Mutating a minibinder against a MazF family protein

The target, a MazF family transcriptional regulator from Maritimibacter sp.: MFDHTTTEKRPWAHEIGPGDVVLFAYPVADPESGARPKYRPCLVIEAEETAMGKRVVLAYGTSVPAKGPQGYTIAVRSATDLLVAGLEKPTRFDAGRLMSVSVHSSKFGIRDRATPVIGHLSSAALVRMNRVRARLHAEADMASERRRERATRSRFTVERRVRKQLVPHI

The starting binder, a 77-residue miniprotein: MTLLEYYRKLKAGTITDEELAEFKRRIAELMGDADVRLEDPETGEVYYVEPGDYPSMTREEMKKFYRLMTQDPEFNQ

Predicted starting complex, target first:
Amino acid sequence: MFDHTTTEKRPWAHEIGPGDVVLFAYPVADPESGARPKYRPCLVIEAEETAMGKRVVLAYGTSVPAKGPQGYTIAVRSATDLLVAGLEKPTRFDAGRLMSVSVHSSKFGIRDRATPVIGHLSSAALVRMNRVRARLHAEADMASERRRERATRSRFTVERRVRKQLVPHI
Amino acid sequence: MTLLEYYRKLKAGTITDEELAEFKRRIAELMGDADVRLEDPETGEVYYVEPGDYPSMTREEMKKFYRLMTQDPEFNQ
């Protein structure tokens, strides 16, 4: 049987990309939504083609104000920017927590809209997102080989890298 | 038992092997096919978790995973 009626009938899946805001069920329970996961706005940071199909990298959105330095935070606050992003209240997307998921995931919130896409970042938030993306890429280069990541494209692995870079010549 | 209750027992060192296995199983089910990147804001360490990793996580790894996934107070109420 199809996965569900319409594996080939997700036209939004071909078009979603960086800067789109989508509804996605956050896997670990959201205490405010009670017993079952609630759909949350998530920012698409990256879209990648893999041998197993298209995947998108999502940053979790929250309406809770951030505290302290927020080097991975992409905030949307003005009324105009919220409207364009499909958001009803000030929201921050935290790229310190990223999830790579298949565009065929059943966790996209499609409900009565036929698409999980609720909006798109506007110019100032897009600039901020791209700066955060550049930071993430630069950090990956410094910590590990970017060429290896590009060669596999879709893999994330548990990595408890050598901390503090203890003296390597010993 | 809720996920938070499992986590509290894990932190307290009172979780049994059977409870830990169930906690891992429920987390794996909820996470589905997601690959995850988590940065620990205190140390700068980056952890990547794949769908098949949960059964083999140690108590310390599972404790860190749950803490990092739920560090937002809104998520943990």

The site centered on the target strand running from Arg97 to Ser102. The binder's first strand paired with it, Asp35, Arg37 and Glu39 making backbone hydrogen bonds to target Ser100, Leu98 and Gly96. Binder helices 2 and 3 lay against the target loop containing Tyr26, Pro27 and Val28, while the binder's tail reached target Arg40, Tyr60, Thr62 and Val64. Every structure and binding outcome described here was predicted by computer, and none was measured.

1. The first variant combined L3Y, Y48W, D53A and E61T. Binder Leu3 had grazed target Val28 and Ala29, and Tyr48 had rested on target Glu159; Asp53 and Glu61 had no lasting partners. The variant underperformed the starting design in silico. No reliable binding pose emerged, so although the larger rings may have been hard to accommodate, no single mutation could be blamed.

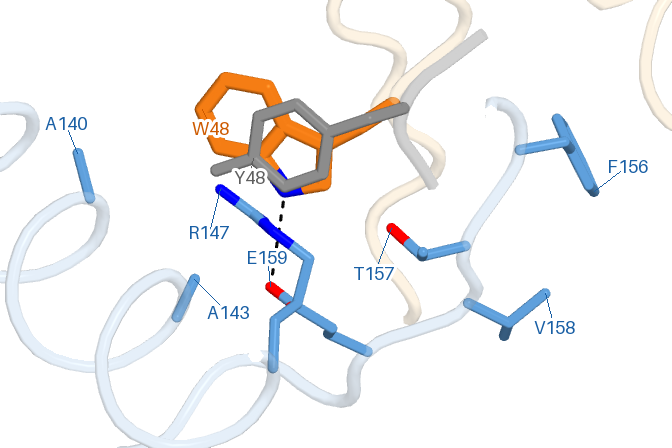
Y48W near target Phe156, Thr157 and Glu159, with the old side chain gray, the new one orange and the target's residues blue. Each close-up shows one of several predicted models, with close polar atoms joined by dashes; only those that persist from model to model count as bonds in the text.

2. R37E, E39L, E50D and M69Q were made together. Binder Arg37 had lain against target Leu98, Glu39 against Tyr72 and close to Glu139, and Met69 against Tyr26 and Val28; Glu50 had no regular contact. Computed binding went down sharply, and the binder could not be placed with confidence. An acid at position 37 may have been repelled by target Glu139, and glutamine may have suited the hydrophobic patch less than methionine did.

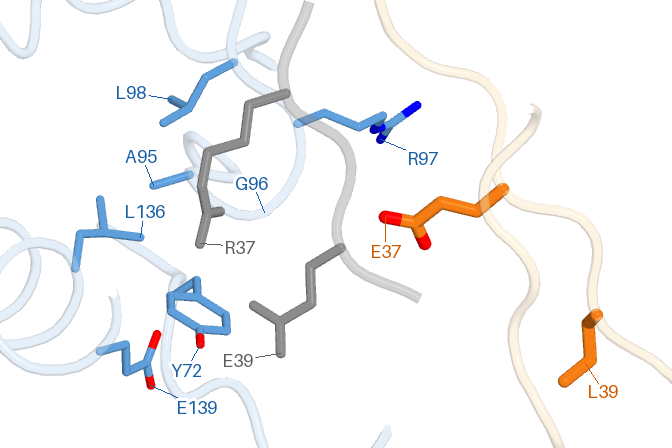
R37E and E39L, laid onto the earlier pose, with target Tyr72, Leu98 and Glu139.

3. L3M altered only the helix 1 leucine that brushed target Val28 and Ala29. It was predicted to be neutral and was not kept. Met3 packed against target Asp30 and formed a hydrogen bond to it through the backbone, but these peripheral contacts apparently added little.

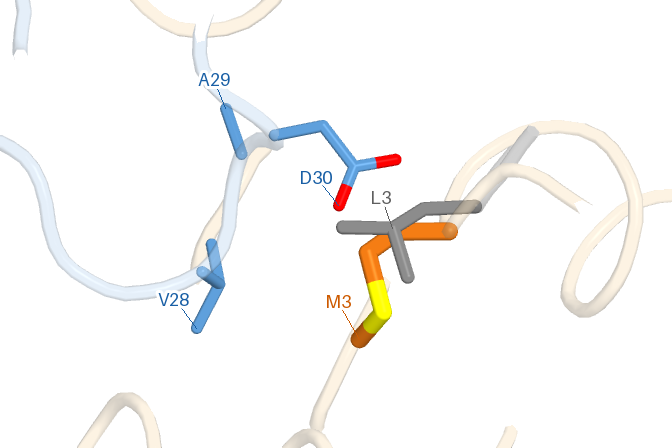
L3M beside target Val28, Ala29 and Asp30.

4. L3F put an aromatic ring in place of the same lightly touching leucine. This variant was inferior by the score. Phe3 made the same kinds of contact with target Asp30 as methionine had, so the contacts did not explain the difference. A rigid ring may fit here less easily than an aliphatic chain.

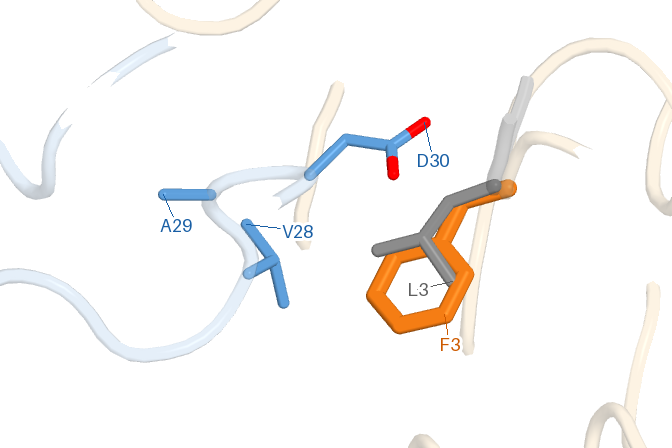
L3F beside target Val28, Ala29 and Asp30.

5. T70D changed a threonine in binder helix 3 that had only just reached target Val28. The variant was expected to be a much weaker binder, and it gave no dependable pose. Placing a carboxylate beside a nonpolar side chain can cost hydration without supplying a partner, which may be why so light a contact mattered; disturbance of the helix was also possible.

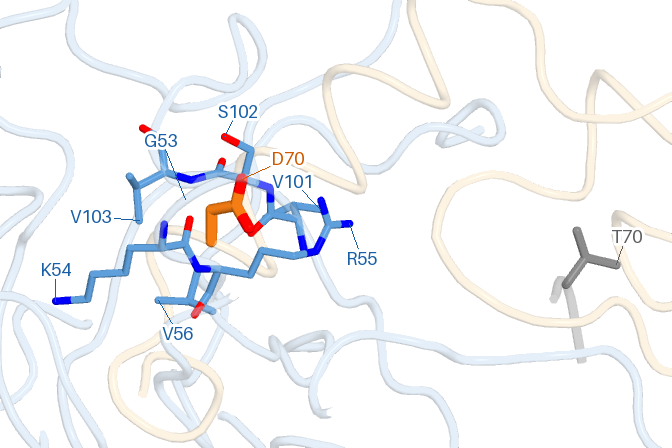
T70D, laid onto the earlier pose, with target Arg55, Val101 and Ser102.

6. Next came D35H, R37V, M69Q and F75I. Binder Asp35 had formed a salt bridge with target Arg55, Arg37 had packed against Leu98, Met69 against Tyr26 and Val28, and Phe75 against Tyr26 and Tyr60. The combination was predicted to be strongly deleterious. With no trustworthy pose, the cause stayed open, though weakening both hydrophobic contacts around target Tyr26 was a plausible contributor.

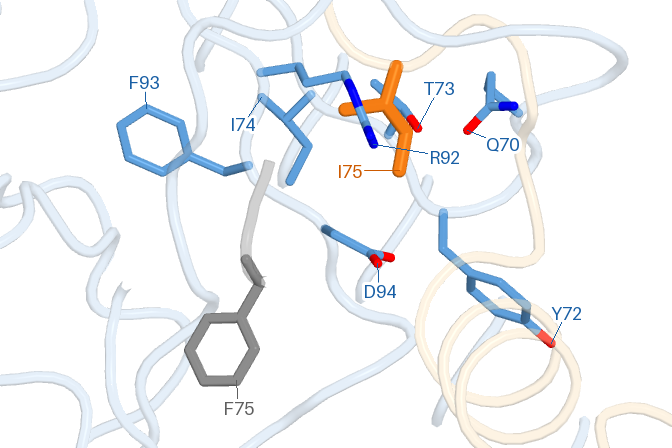
F75I, laid onto the earlier pose, with target Tyr72, Arg92 and Phe93.

7. This variant carried L4K, E39L, G44E and Q77V. Binder Glu39 had hydrogen-bonded to target Tyr72 and packed against it, while sitting near the like charge of Glu139. Gly44 had skimmed target Arg161, and Leu4 and Gln77 had no stable contacts. Computed binding went up greatly, and the variant became the best design so far, with all four mutations carried forward. Leu39 packed against target Tyr72 and Gly96 and kept the backbone bond to Gly96, and binder Arg37 now formed a salt bridge with Glu139. Lys4 lightly touched target Asp30, Glu44 lightly touched Arg163 and Lys164, and Val77 remained free. Replacing a repelled acid with a nonpolar group was the likeliest explanation, but E39L was not tested alone, and it had not rescued variant 2.

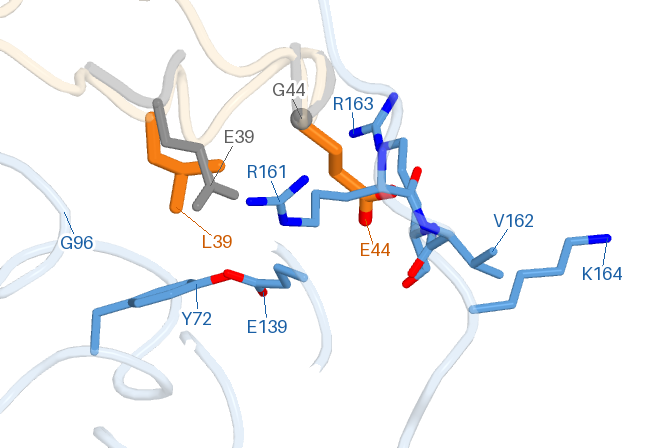
E39L and G44E with target Tyr72, Gly96, Glu139, Arg163 and Lys164.

8. L3I, L38K, D72P and E74K were applied to that new design. In it, binder Leu3 lay against target Asp30 and Leu38 against Arg97; Asp72 formed salt bridges with Arg92 and Arg97, and Glu74 hydrogen-bonded to Thr62 and Ser63. The variant was far inferior by the score and had no convincing pose. Removing two acids and adding two lysines probably suited this arginine-rich surface poorly.

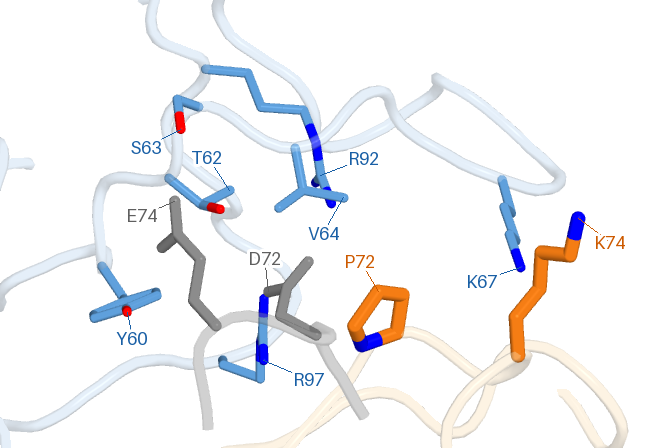
E74K and D72P, laid onto the earlier pose, with target Thr62, Ser63, Arg92 and Arg97.

9. A34P changed the loop residue just before the binder's first strand, which had made glancing contact with target Arg55, Ser100 and Val101. It underperformed by a wide margin in silico. The pose shifted, and Pro34 kept only a faint contact with Arg55. Binder Leu30 and Asp33 lost their backbone hydrogen bonds to target Lys107 and Arg55, while Asp35 gained bonds to Arg55 and Ser102. Proline restricts the backbone and lacks an amide hydrogen, so it probably distorted the entry into the paired strand.

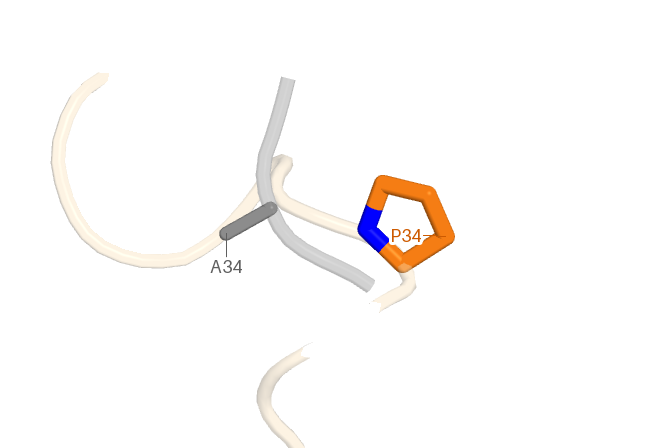
A34P, with the old binder laid onto the new pose and no target residue close enough to be drawn.

10. L3K, R37H, L39M and K64H formed the next set. Binder Leu3 had contacted target Asp30, Arg37 had touched Leu98 and bridged to Glu139, Leu39 had rested on Tyr72 and Gly96, and Lys64 on Phe156. Computed binding fell steeply. His37 and Met39 preserved the strand pairing and packing, but the Glu139 salt bridge disappeared. Lys3 merely grazed target Pro27, and His64 had no consistent partner. These losses may together have outweighed a new salt bridge from binder Asp33 to target Arg55.

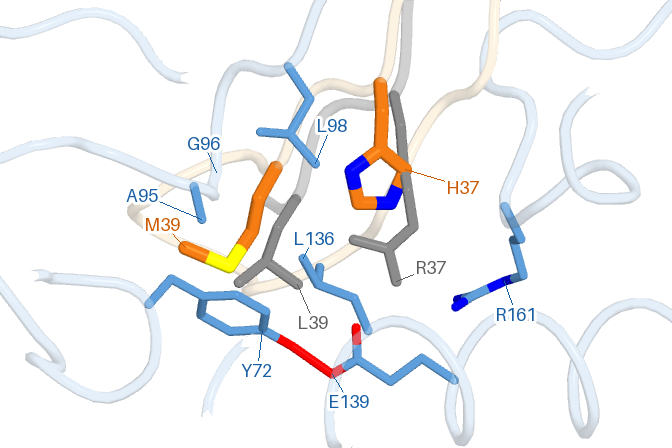
R37H and L39M with target Tyr72, Gly96, Leu98 and Glu139.

11. S56D replaced a binder loop serine that had hydrogen-bonded to and packed against target Arg155. The score was essentially unchanged, and the serine stayed. Despite its complementary charge, Asp56 did not hold on to Arg155, while binder Leu3 and Met31 gained packing on target Val28 and Met99. The Arg155 contact was apparently dispensable.

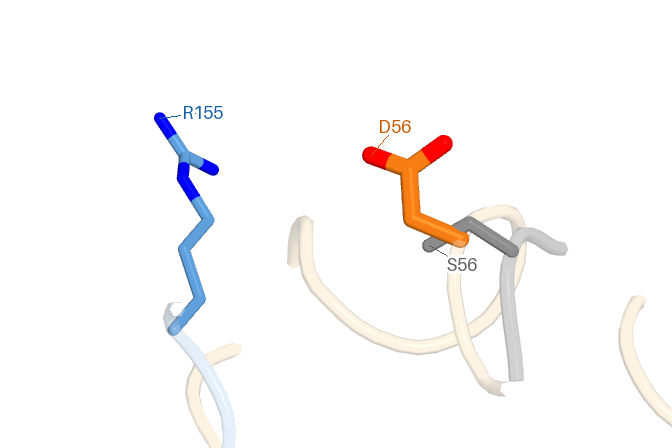
S56D near target Arg155.

12. K4Q, M31L, R37N and E74K were introduced at once. Binder Lys4 had brushed target Asp30, Met31 had lain on Pro27, Arg37 had engaged Leu98 and Glu139, and Glu74 had contacted Thr62, Ser63 and Val64. A much weaker binder was expected, and no pose could be trusted. Losing the Arg37 charge and reversing that of Glu74 were both reasonable suspects, but their effects could not be separated.

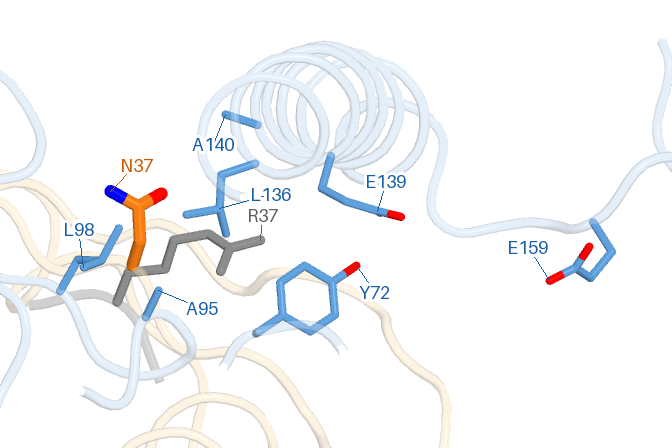
R37N with target Tyr72, Leu98 and Glu139.

13. R37L changed only the arginine that packed against target Leu98 and bridged to Glu139. The mutation was predicted to be deleterious. Leu37 kept the backbone pairing with Leu98, but packed against target Ala140 instead and could not form the salt bridge. New bridges from binder Asp33 to target Arg55 and from Glu50 to Arg147 did not compensate. This suggested that the arginine's reach and charge mattered, consistent with the poor showing of variants bearing glutamate, valine, histidine or asparagine here.

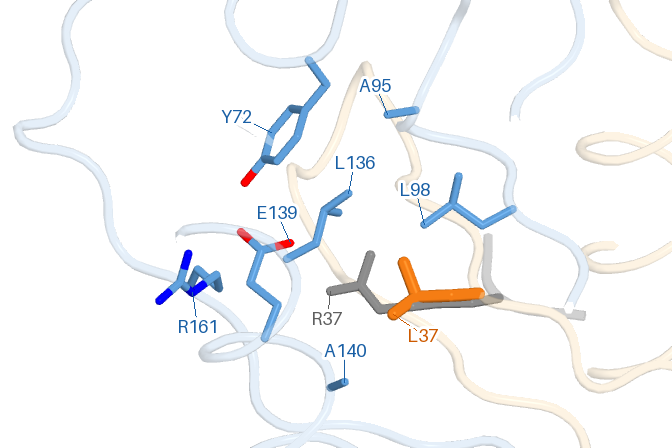
R37L with target Leu98, Glu139 and Ala140.

14. Another variant combined L30K, E44P, Y47F and E61L. The backbone of binder Leu30 had bonded to target Lys107, Glu44 had skimmed Arg163 and Lys164, Tyr47 had packed against Phe156, and Glu61 had just reached that ring. It was far inferior by the score, with no credible pose. Proline may have disrupted the binder's second strand, or lysine may have unsettled helix 2 near target Lys107.

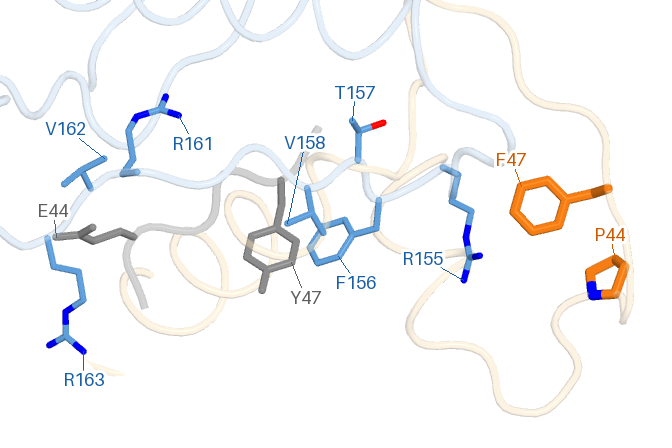
Y47F and E44P, laid onto the earlier pose, with target Phe156, Arg161 and Arg163.

15. Y48F removed the hydroxyl from a binder tyrosine that had packed against target Thr157 and hydrogen-bonded to Glu159. Computed binding stayed about level, so the mutation was left out. Phe48 packed against Glu159 and paired its backbone with target Phe156, suggesting that the hydroxyl's contribution was small or replaceable.

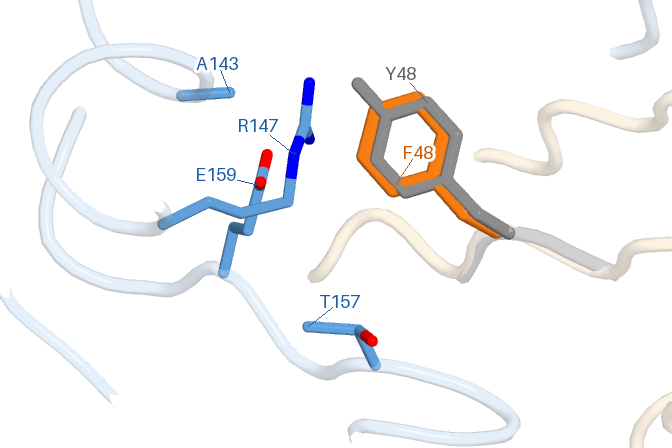
Y48F with target Arg147, Thr157 and Glu159.

16. L38V, D53N, E61M and L68H were tested as a group. Binder Leu38 had rested on target Arg97 and Asp53 on Arg155, while Glu61 and Leu68 had lightly touched Phe156 and Arg97, respectively. The group was predicted to be highly deleterious and left the pose uncertain. Changing both leucines around Arg97 may have removed support for its aliphatic stem, although neither mutation was isolated.

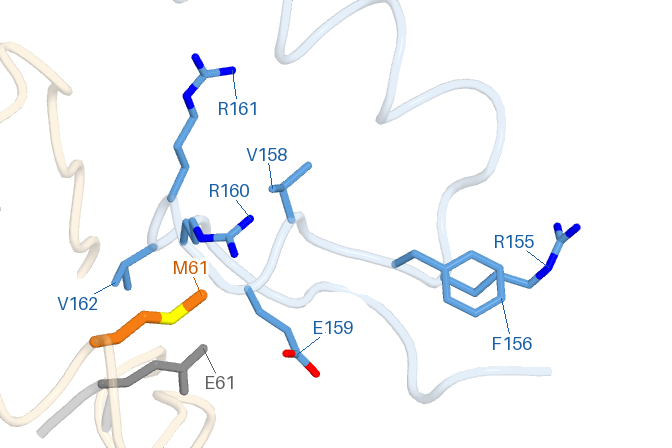
E61M with target Arg155, Phe156 and Val158.

17. D35S replaced the strand aspartate that formed a salt bridge with target Arg55 and paired with the backbone of Ser100. The variant outperformed the best design so far in silico and took its place. Ser35 kept the backbone pairing, binder Asp33 took over the bridge to Arg55, and Asp72 gained packing on target Val64. One acid seemed sufficient for Arg55, and serine may have reduced crowding of negative charge. The Asp33 bridge alone was no guarantee, since it had also appeared in variants 10 and 13.

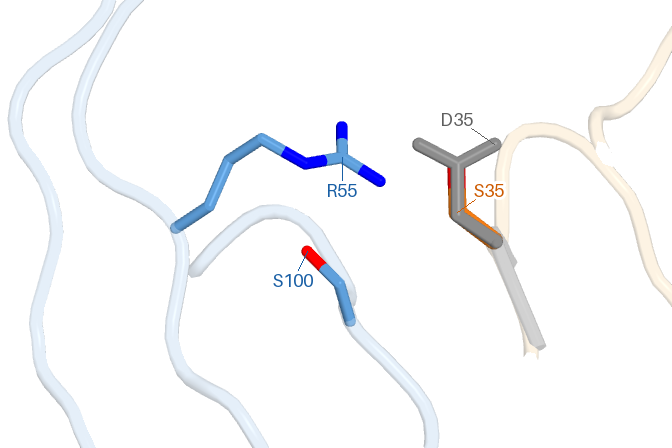
D35S with target Arg55 and Ser100.

18. P41D, added to the Ser35 design, changed a binder loop proline that had grazed target Pro69. It made no clear difference to the score and was not adopted. Asp41 found no lasting partner, and binder Leu68 lost its backbone bond to target Arg97. Position 41 seemed to contribute little directly.

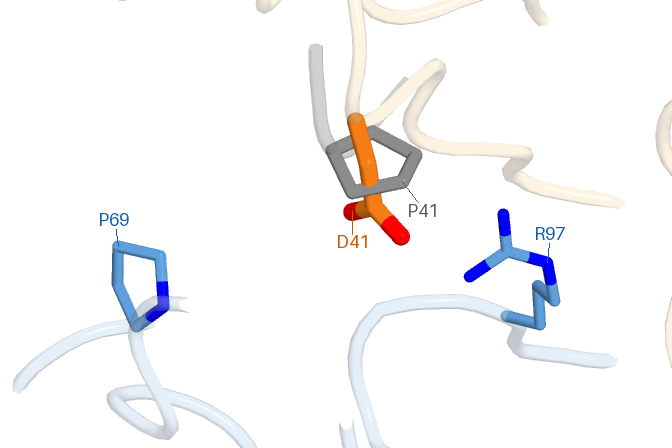
P41D near target Pro69 and Arg97.

The best design overall was variant 17, carrying L4K, D35S, E39L, G44E and Q77V. Its interface was modelled with confidence, and it was expected to be a much stronger binder than the starting design.

Its sequence: MTLKEYYRKLKAGTITDEELAEFKRRIAELMGDASVRLLDPETEEVYYVEPGDYPSMTREEMKKFYRLMTQDPEFNV

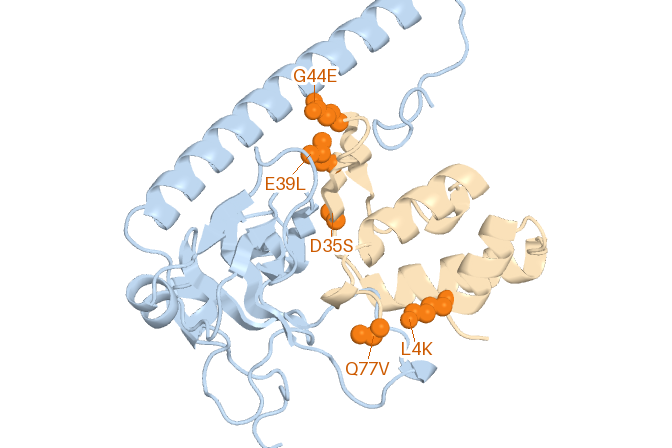
The final complex, with the target pale blue, the binder pale orange and the side chains that differ from the start as orange spheres.

The predictions favored a binder strand paired with target Gly96, Leu98 and Ser100. Along it, they preferred serine to aspartate at binder position 35, with Asp33 serving target Arg55, and arginine at 37 to reach Glu139. The best design also had leucine at 38 against Arg97 and at 39 against Tyr72. Around the strand, it kept binder Met31, Met69 and Phe75 on the hydrophobic surface of target Tyr26, Pro27, Val28 and Tyr60, and Asp72 and Glu74 hydrogen-bonded near Thr62, although these residues were changed only in groups. Binder positions 41, 48 and 56 tolerated the substitutions tried. The predictions argued against proline at 34, aspartate at 70, an aromatic ring at 3 and loss of Arg37, and, less certainly, against an acid near target Glu139 or lysine at binder positions 38 and 74.